# A nanobody against a Leptospira acyltransferase

The starting design is a 114-residue nanobody that lies across strands and loops of a Leptospira acyltransferase, using all three CDRs and part of its framework. Every structure and binding outcome here is a prediction, with no experimental measurement behind it.

Target sequence: MGRLYLYGADGEIRIGNDCSINTNVVVGGSGGLISIGNDVLIGPNVVLRTADHGTELGELMRKQRHKRGTIIIEDDVWIASNVVVTKDVKISVGSVIAAGAVVTRDTEPYSVNAGIPAKKIGMRRK

Starting nanobody: QVQLQESGGGLVQAGGSLRLSCAASGSISGESIIGWYRQAPGKQREFVAISYEDNTQAAGSVKGRFTISRDNAKNTVYLQMNSLEPEDTAVYYCNVLPDYREYWGQGTQVTVSA

Predicted starting complex, target first:
């Protein structure tokens, strides 16, 4: 059973066809965009975070905008268990994200990524 | 359909070494992502080391002390742990991602005494 949490009135979650989203997947943030393509596999306990703290020095806190972000997960992506994806990340077509990784930067198409922070450790074979 | 069984854990004094093994019931190809993870009491399961083809990566806390390896002919994954510290005490789990499926072993306990 997956848990989807969209924070704020402006948020959007789009999910394509033939996706498998496992249990306890949390989509959280202050109204950002989550776009998930086709044929995507998302393992259990994955967190997709579209927001960050909005604290800039020199301005009143009440005037600072909530930082809103986008996460794009393209087609044929496989995200294993316990992965965290931070805002403004594109997980490119065909990417694999190994268990427990923290993805903070865009991935290359068809890359295999692991670790904290996630780094490319190879390319997918067909 | 792949079953993973870890072995080689136990009690060791700080500074000692252990080699963990993970036997798989199915074939492990060079294209499989294989890894070791650990979970200490009250903590979340954390990344230790991962291997994909000829490339490996280890967590910063164990870099230089732990080495992941594999023997694809024997369908076995290894973790060589040197210079063990009490903070390495945890249940160690093997993980394999062969064909868009994720498999975990049941774990083997490693206890490092001061």
């Amino acid at each position: 059973m997956g848990r989807l949490y969209l924070y704020g009135a402006d948020g959007e979650i789009r999910i394509g066809n033939d996706c498998s989203i496992n249990t306890n997947v949390v989509v959280g943030g202050s109204g950002g965009l989550i776009s998930i393509g086709n044929d995507v596999l998302i393992g259990p306990n994955v967190v997709l975070r579209t927001a960050d703290h909005g604290t800039e020095l020199g301005e009143l806190m009440r005037k600072q905008r909530h930082k809103r972000g986008t996460i794009i997960i393209e087609d044929d992506v496989w995200i294993a268990s316990n992965v965290v994806v931070t805002k403004d990340v594109k997980i490119s077509v065909g990417s694999v994200i190994a268990a427990g990784a923290v993805v903070t930067r865009d991935t290359e198409p068809y890359s295999v990524n692991a670790g904290i922070p996630a780094k490319k450790i190879g390319m997918r074979r067909k | 359909q792949v079953q993973l069984q870890e072995s080689g854990g136990g009690l060791v004094q700080a500074g000692g070494s252990l080699r963990l093994s993970c036997a798989a019931s199915g074939s492990i190809s060079g294209e499989s992502i294989i890894g070791w993870y650990r979970q200490a009491p009250g903590k979340q399961r954390e990344f230790v080391a991962i291997s994909y083809e000829d490339n490996t990566q280890a967590a910063g806390s164990v870099k230089g002390r732990f080495t992941i390896s594999r023997d694809n002919a024997k369908n076995t994954v290894y973790l060589q742990m040197n210079s063990l510290e009490p903070e390495d005490t945890a249940v160690y789990y093997c993980n394999v991602l062969p064909d868009y499926r994720e498999y975990w072993g049941q774990g083997t306990q490693v206890t490092v005494s001061a």

Numbering is sequential along each chain and follows no antibody scheme. The nanobody's CDR2 meets the target stretch from Ile121 to Arg125, its CDR3 covers target Leu41, Trp78, Ala80 and Ser81, and its framework residues Tyr37 and Trp104 rest on target Ala99.

Each candidate mutates the best nanobody so far, called the reference, and is compared with it. Residues belong to the nanobody unless marked as the target's.

## The contacts of CDR2 and CDR3

Problem. With glycine in place of Tyr52 and valine in place of Tyr100, does the candidate outperform the starting design?

Solution. No, it is predicted to underperform badly. In the reference, Tyr52 of CDR2 covers target Val112 and Ile121 through Met123, while Tyr100 of CDR3 lies against target Leu41, Trp78 and Arg124. The candidate has no reliable pose, plausibly because two broad rings are gone, though their effects cannot be separated.

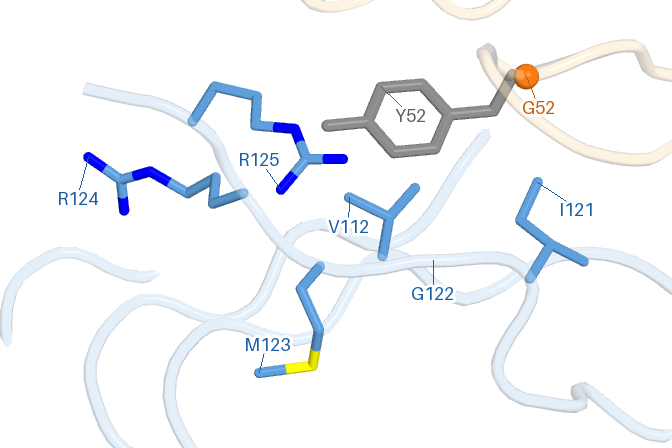
Glycine in place of Tyr52, laid onto the reference pose near target Val112 and Met123, with the old side chain gray, the new residue orange and target residues blue. Throughout, dashed lines are the polar contacts of just the one model drawn; the text counts only contacts that most of the models share.

Problem. Would tryptophans in place of Glu53 and Asn95 make binding weaker or stronger?

Solution. Weaker, the prediction says. Glu53 forms a salt bridge with target Arg125, and Asn95 of CDR3 only grazes target Ala99. Lost charge pairing or added bulk could be responsible, but no dependable pose shows which.

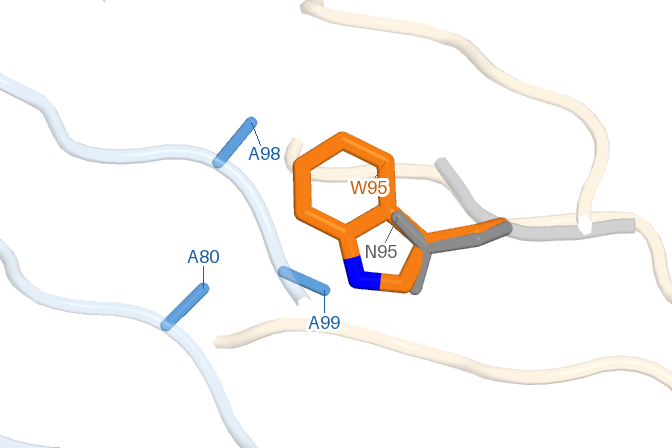
Tryptophan in place of Asn95, with target Ala80, Ala98 and Ala99.

Problem. Estimate whether threonine in place of Glu102 improves, impairs or maintains binding.

Solution. It is expected to impair binding greatly. Glu102 of CDR3 rests on target Ala80 and Ser81, hydrogen-bonding to the serine's backbone and side chain. The candidate cannot be placed confidently, and threonine is probably too short to make those bonds.

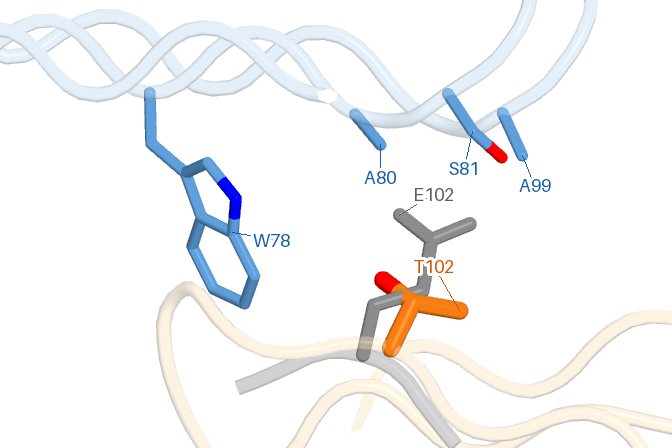
Threonine in place of Glu102, laid onto the reference pose beside target Ala80 and Ser81.

Problem. Do tryptophans in place of Ile50 and Tyr100 improve binding?

Solution. No, they make predicted binding far worse. Ile50 of CDR2 sits against target Ala114, and Tyr100 hydrogen-bonds to target Arg124. Either site may lack room for an indole ring, although no trustworthy pose confirms this.

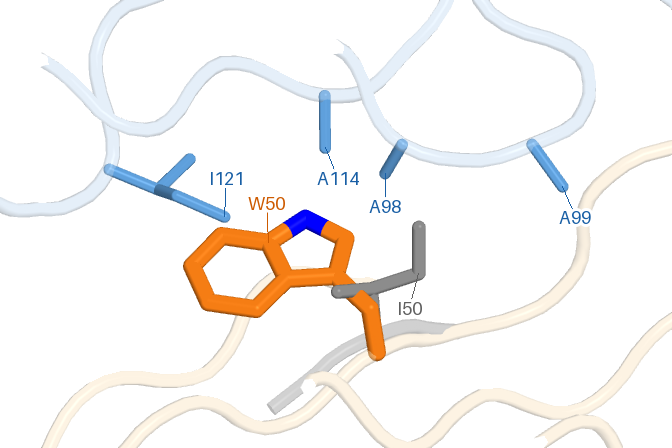
Tryptophan in place of Ile50, with target Ala114 and Ile121.

Problem. Would phenylalanine in place of Tyr52 give better or worse binding?

Solution. Neither; it is computed to be about the same. The ring keeps its packing but loses the hydrogen bond to the backbone of target Met123, suggesting that the hydroxyl adds little. The reference keeps tyrosine.

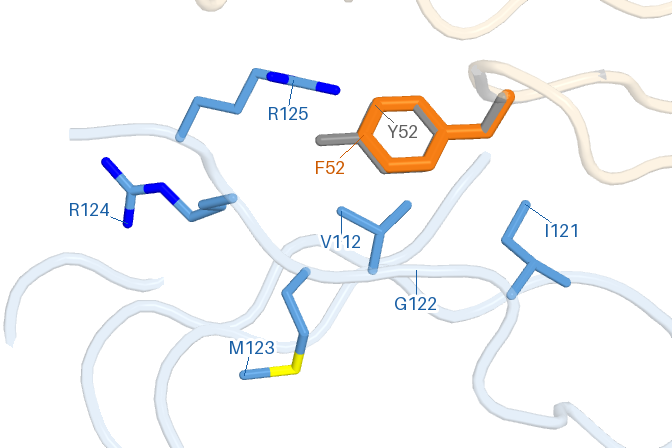
Phenylalanine in place of Tyr52, with target Val112, Ile121 and Met123.

Problem. How does binding shift, if at all, with glutamine in place of Glu53 and arginine in place of Tyr100?

Solution. Predicted binding shifts sharply upward, and both mutations enter the reference. Gln53 trades the salt bridge with target Arg125 for a hydrogen bond to the backbone of target Met123. Arg100 gives up target Arg124 but still lies along target Leu41 and Trp78, adding a salt bridge to target Asp76 and a hydrogen bond to the backbone of target Asp39.

Arginine's long stem and charged tip seem suited to a greasy patch with an acidic rim, but the gain belongs to the pair of mutations. Elsewhere, Leu97 gains packing against target Ala80 and Ala98, while Tyr52 loses it against target Met123.

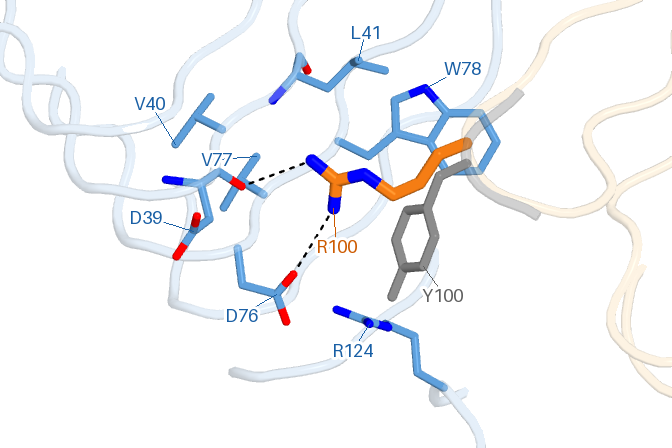
Arginine in place of Tyr100, with target Asp39, Leu41, Asp76 and Trp78.

## Around target Lys119 and Trp78

Problem. With aspartate in place of Gln57 and methionine in place of Arg101, does the candidate outperform the reference?

Solution. Yes, it is predicted to outperform, and both mutations are carried forward. Gln57 of CDR2 only brushes the target, whereas Asp57 forms a salt bridge with target Lys119. Position 101 skims target Trp78 before and after. The new bridge is a plausible, unisolated cause, and the gain comes despite framework Lys63 now lying near the like-charged target Lys119.

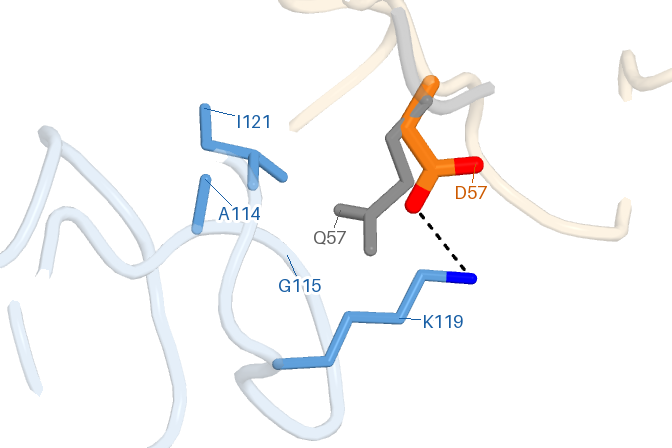
Aspartate in place of Gln57, with target Lys119 and Ile121.

Problem. Would serine in place of Asp57 and tyrosine in place of Leu97 make binding weaker or stronger?

Solution. Much weaker, by prediction. Ser57 loses the bridge to target Lys119. Tyr97 in CDR3 keeps leucine's contacts with target Trp78, Ala80 and Ala98 and adds a hydrogen bond to the backbone of target Ala99, but Arg100 loses its bond to target Asp39. The added bond apparently cannot repay these losses.

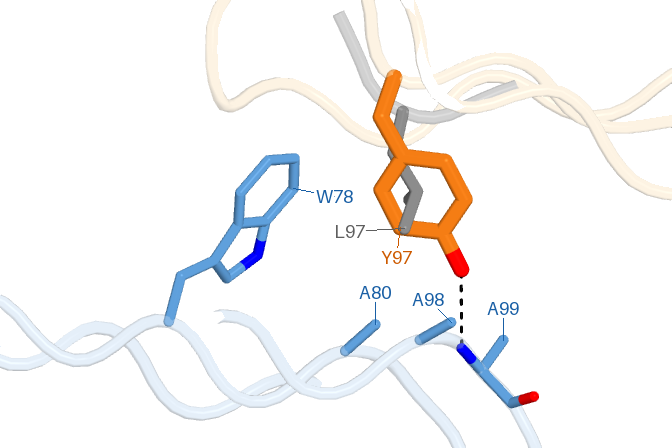
Tyrosine in place of Leu97, with target Trp78, Ala80, Ala98 and Ala99.

Problem. Estimate the effect on binding of histidines in place of Asn95 and Leu97.

Solution. They are expected to impair it severely. His95 sits more closely on target Ala99, but His97 loses target Ala80 and Ala98, and the bond from Arg100 to target Asp39 again disappears. A polar ring may suit these alanines less well than leucine does.

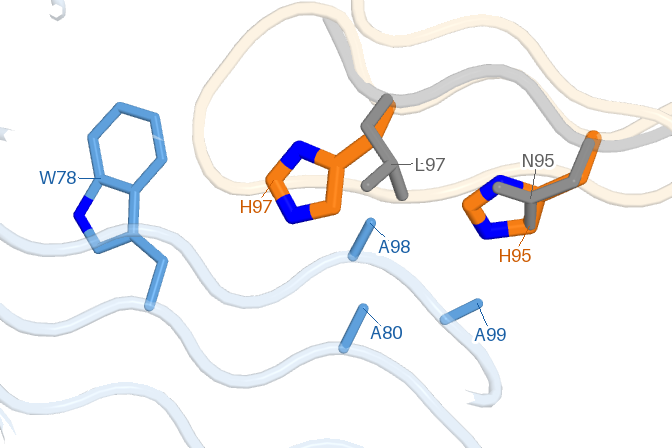
Histidines in place of Asn95 and Leu97, with target Trp78, Ala80, Ala98 and Ala99.

Problem. Do leucine in place of Asp57 and phenylalanine in place of Glu102 improve binding?

Solution. No, they make modelled binding far worse, and no credible pose emerges. Neither hydrophobic side chain can reproduce the carboxylates' bonds to target Lys119 and Ser81, which probably explains the fall.

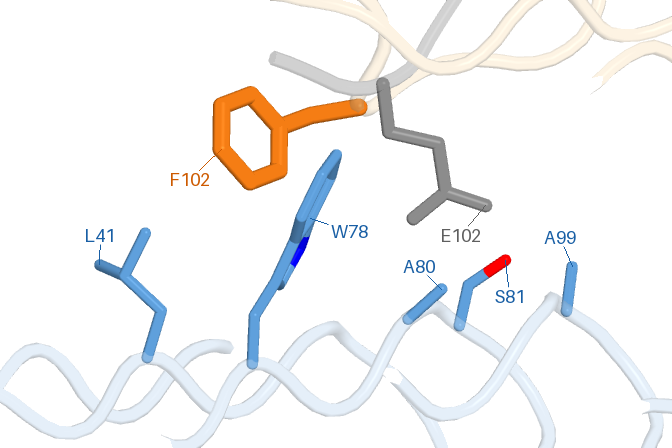
Phenylalanine in place of Glu102, laid onto the reference pose near target Trp78 and Ser81.

Problem. Would serine in place of Asn55 and asparagine in place of Glu102 give better or worse binding?

Solution. Far worse than the reference, as computed. Asn55 of CDR2 hydrogen-bonds to the backbone of target Ile121, and Glu102 holds target Ser81. Both replacements are polar but shorter, so reach may be the difficulty, although the candidate's placement is uncertain.

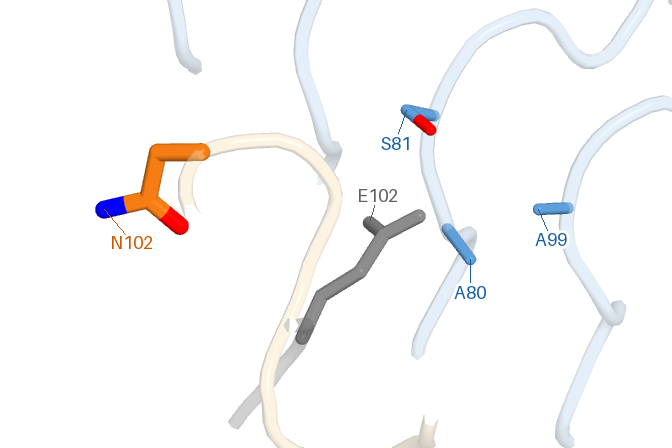
Asparagine in place of Glu102, laid onto the reference pose beside target Ala80 and Ser81.

## The strand surface around target Val112

Problem. How does binding shift, if at all, with tryptophan in place of Tyr52 and phenylalanine in place of Leu97?

Solution. It shifts steeply downward in the prediction. Tyr52 lies on target Val112, Ile121 and Gly122, and Leu97 on target Trp78, Ala80 and Ala98. Larger side chains may overfill these sites, but there is no reliable pose to inspect.

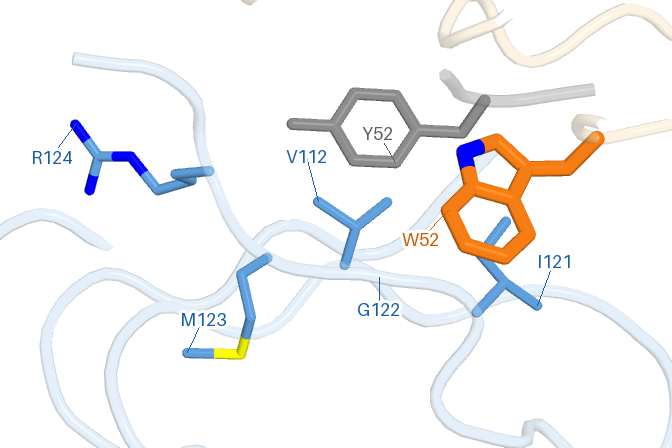
Tryptophan in place of Tyr52, with target Val112, Ile121 and Gly122.

Problem. Does phenylalanine in place of Tyr52 outperform the present reference?

Solution. No, they are predicted to perform alike. Phe52 keeps the ring's contacts and adds packing against target Met123, without evident benefit. Tyrosine stays.

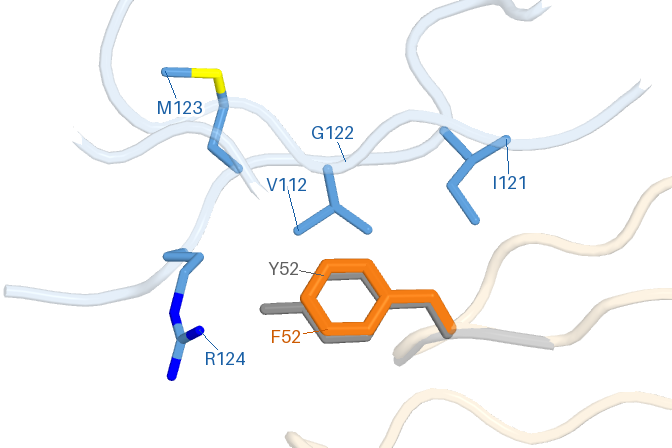
Phenylalanine in place of Tyr52, with target Val112, Gly122 and Met123.

Problem. Would lysine in place of Tyr52 and asparagine in place of Leu97 make binding weaker or stronger?

Solution. Much weaker binding is expected. Both original residues cover largely nonpolar target surface, where burying a charge or an amide is probably costly. The new contacts cannot be assigned with confidence.

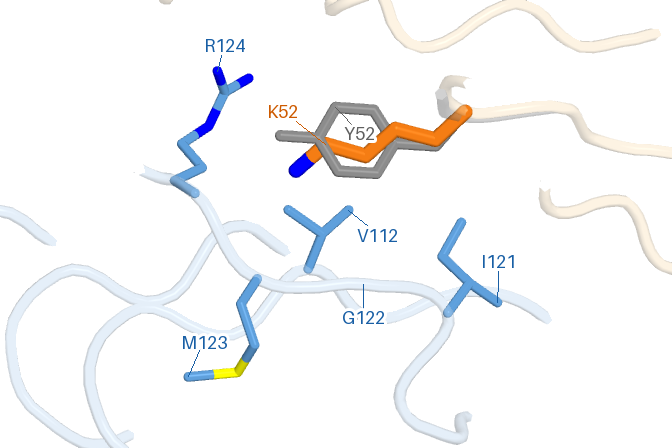
Lysine in place of Tyr52, laid onto the reference pose near target Val112 and Ile121.

Problem. Estimate the effect of phenylalanine in place of Tyr52 together with glutamate in place of Asp54.

Solution. The pair maintains predicted binding and is not adopted. Phe52 packs as before, and position 54 of CDR2 makes no lasting target contact with either acid.

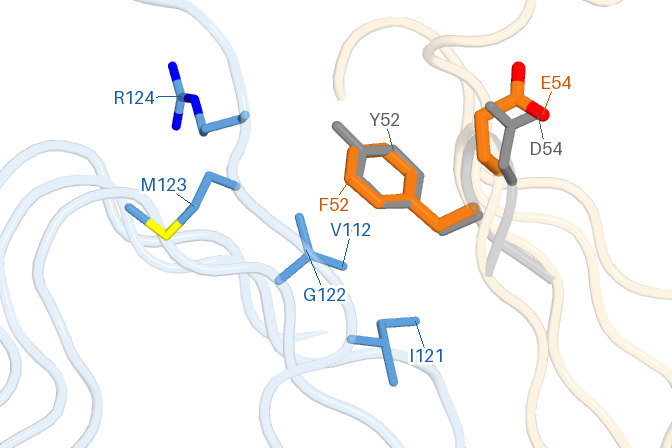
Phenylalanine in place of Tyr52 and glutamate in place of Asp54, with target Val112 and Met123.

## CDR3 and CDR1 along the nonpolar patches

Problem. Do tyrosine in place of Arg100 and asparagine in place of Met101 improve binding?

Solution. No, they make computed binding worse. Tyr100 keeps target Leu41 and regains the hydrogen bond to target Arg124, but loses the bond to target Asp39 and the packing against target Trp78. Position 101 remains peripheral, so position 100 is the likelier cause.

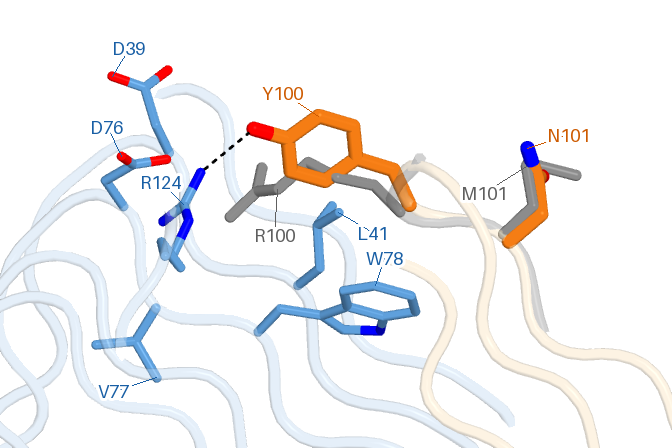
Tyrosine in place of Arg100 and asparagine in place of Met101, with target Asp39, Leu41, Trp78 and Arg124.

Problem. Would leucine in place of Ile33 and phenylalanine in place of Tyr52 give better or worse binding?

Solution. Worse than the reference, as modelled. In CDR1, Leu33 keeps target Val112 but exchanges target Val96 for target Ala98, which Leu97 stops contacting. Since Phe52 alone is neutral in this reference, leucine's different branching is the probable cause.

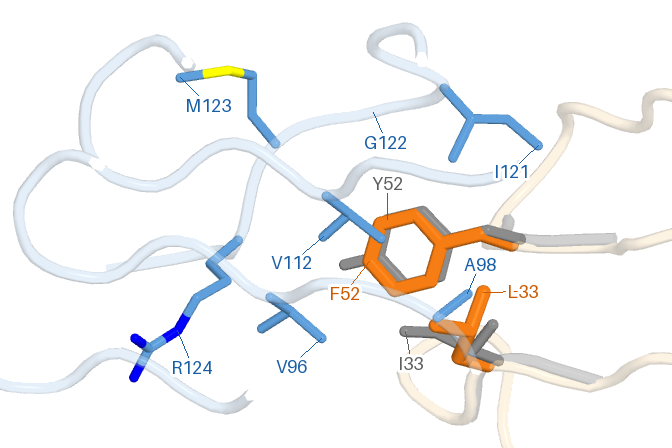
Leucine in place of Ile33 and phenylalanine in place of Tyr52, with target Val96, Ala98 and Val112.

Problem. How does binding shift, if at all, with glycine in place of Asp57 and leucine in place of Arg100?

Solution. Predicted binding shifts far downward, leaving no convincing pose. Glycine cannot pair with target Lys119, and leucine lacks the tip that bonds to target Asp39. Either loss may contribute.

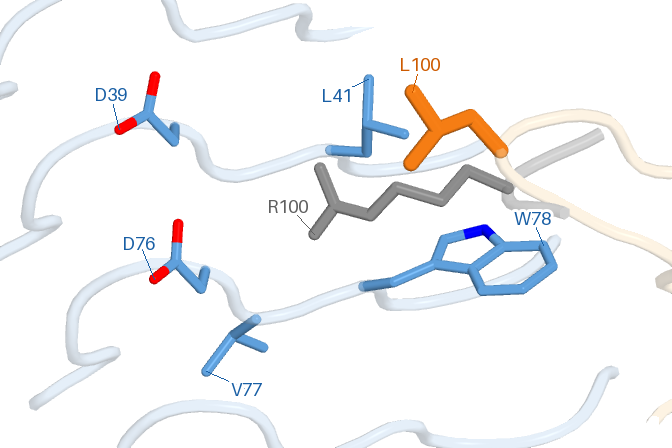
Leucine in place of Arg100, laid onto the reference pose near target Asp39, Leu41 and Asp76.

Problem. Does glutamine in place of Pro98 outperform the reference?

Solution. Yes, it is predicted to outperform, and the mutation is kept. Both residues only graze target Trp78, and Arg100 loses its packing on that ring, so the contacts do not explain the gain. Removing proline's backbone constraint may let CDR3 settle more comfortably.

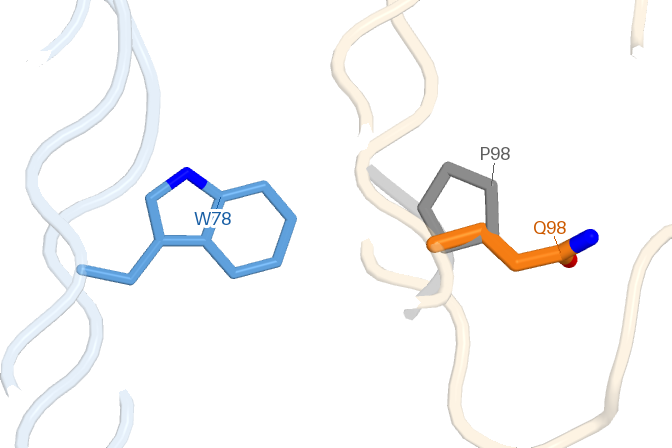
Glutamine in place of Pro98, with target Trp78.

## The whole interface

The best design carries Gln53, Asp57, Gln98, Arg100 and Met101. Its interface is modelled with confidence, and it is predicted to bind far better than the start.

Final nanobody: QVQLQESGGGLVQAGGSLRLSCAASGSISGESIIGWYRQAPGKQREFVAISYQDNTDAAGSVKGRFTISRDNAKNTVYLQMNSLEPEDTAVYYCNVLQDRMEYWGQGTQVTVSA

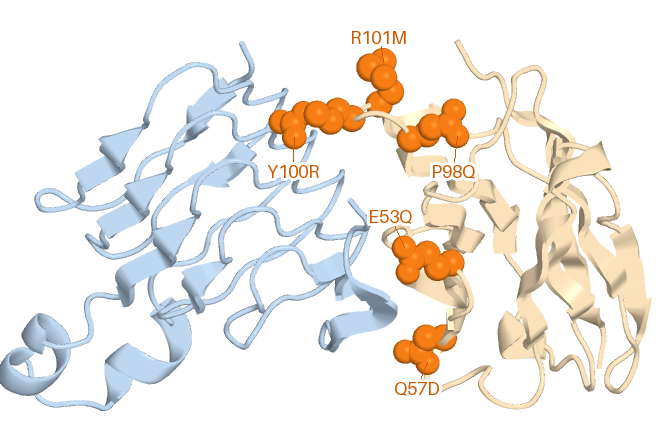
The final complex, with the target pale blue, the nanobody pale orange and the side chains that differ from the start as orange spheres.

The predictions favor closely fitted packing across this target's nonpolar surface: isoleucine at 33 against target Val96 and Val112, tyrosine or phenylalanine at 52 over target Val112 and Ile121, and leucine at 97 against target Trp78, Ala80 and Ala98. Ile50 and the unmutated framework residues Tyr37, Phe47 and Trp104 complete that surface.

Around it they favor polar side chains that reach specific partners. Glutamate at 102, bonded to target Ser81, has the most direct support. Paired mutations point to arginine at 100 for target Asp39 and Asp76, aspartate at 57 for target Lys119, and glutamine at 53 and asparagine at 55 for the target backbone. Glutamine is also preferred to proline at 98, despite making little contact.

The predictions argue against shortening Glu102 or stripping the charges from 57 and 100. They also disfavor candidates with tryptophan at 50 or 52, glycine or lysine at 52, or an aromatic or polar residue at 97, though each of those is seen only alongside another mutation.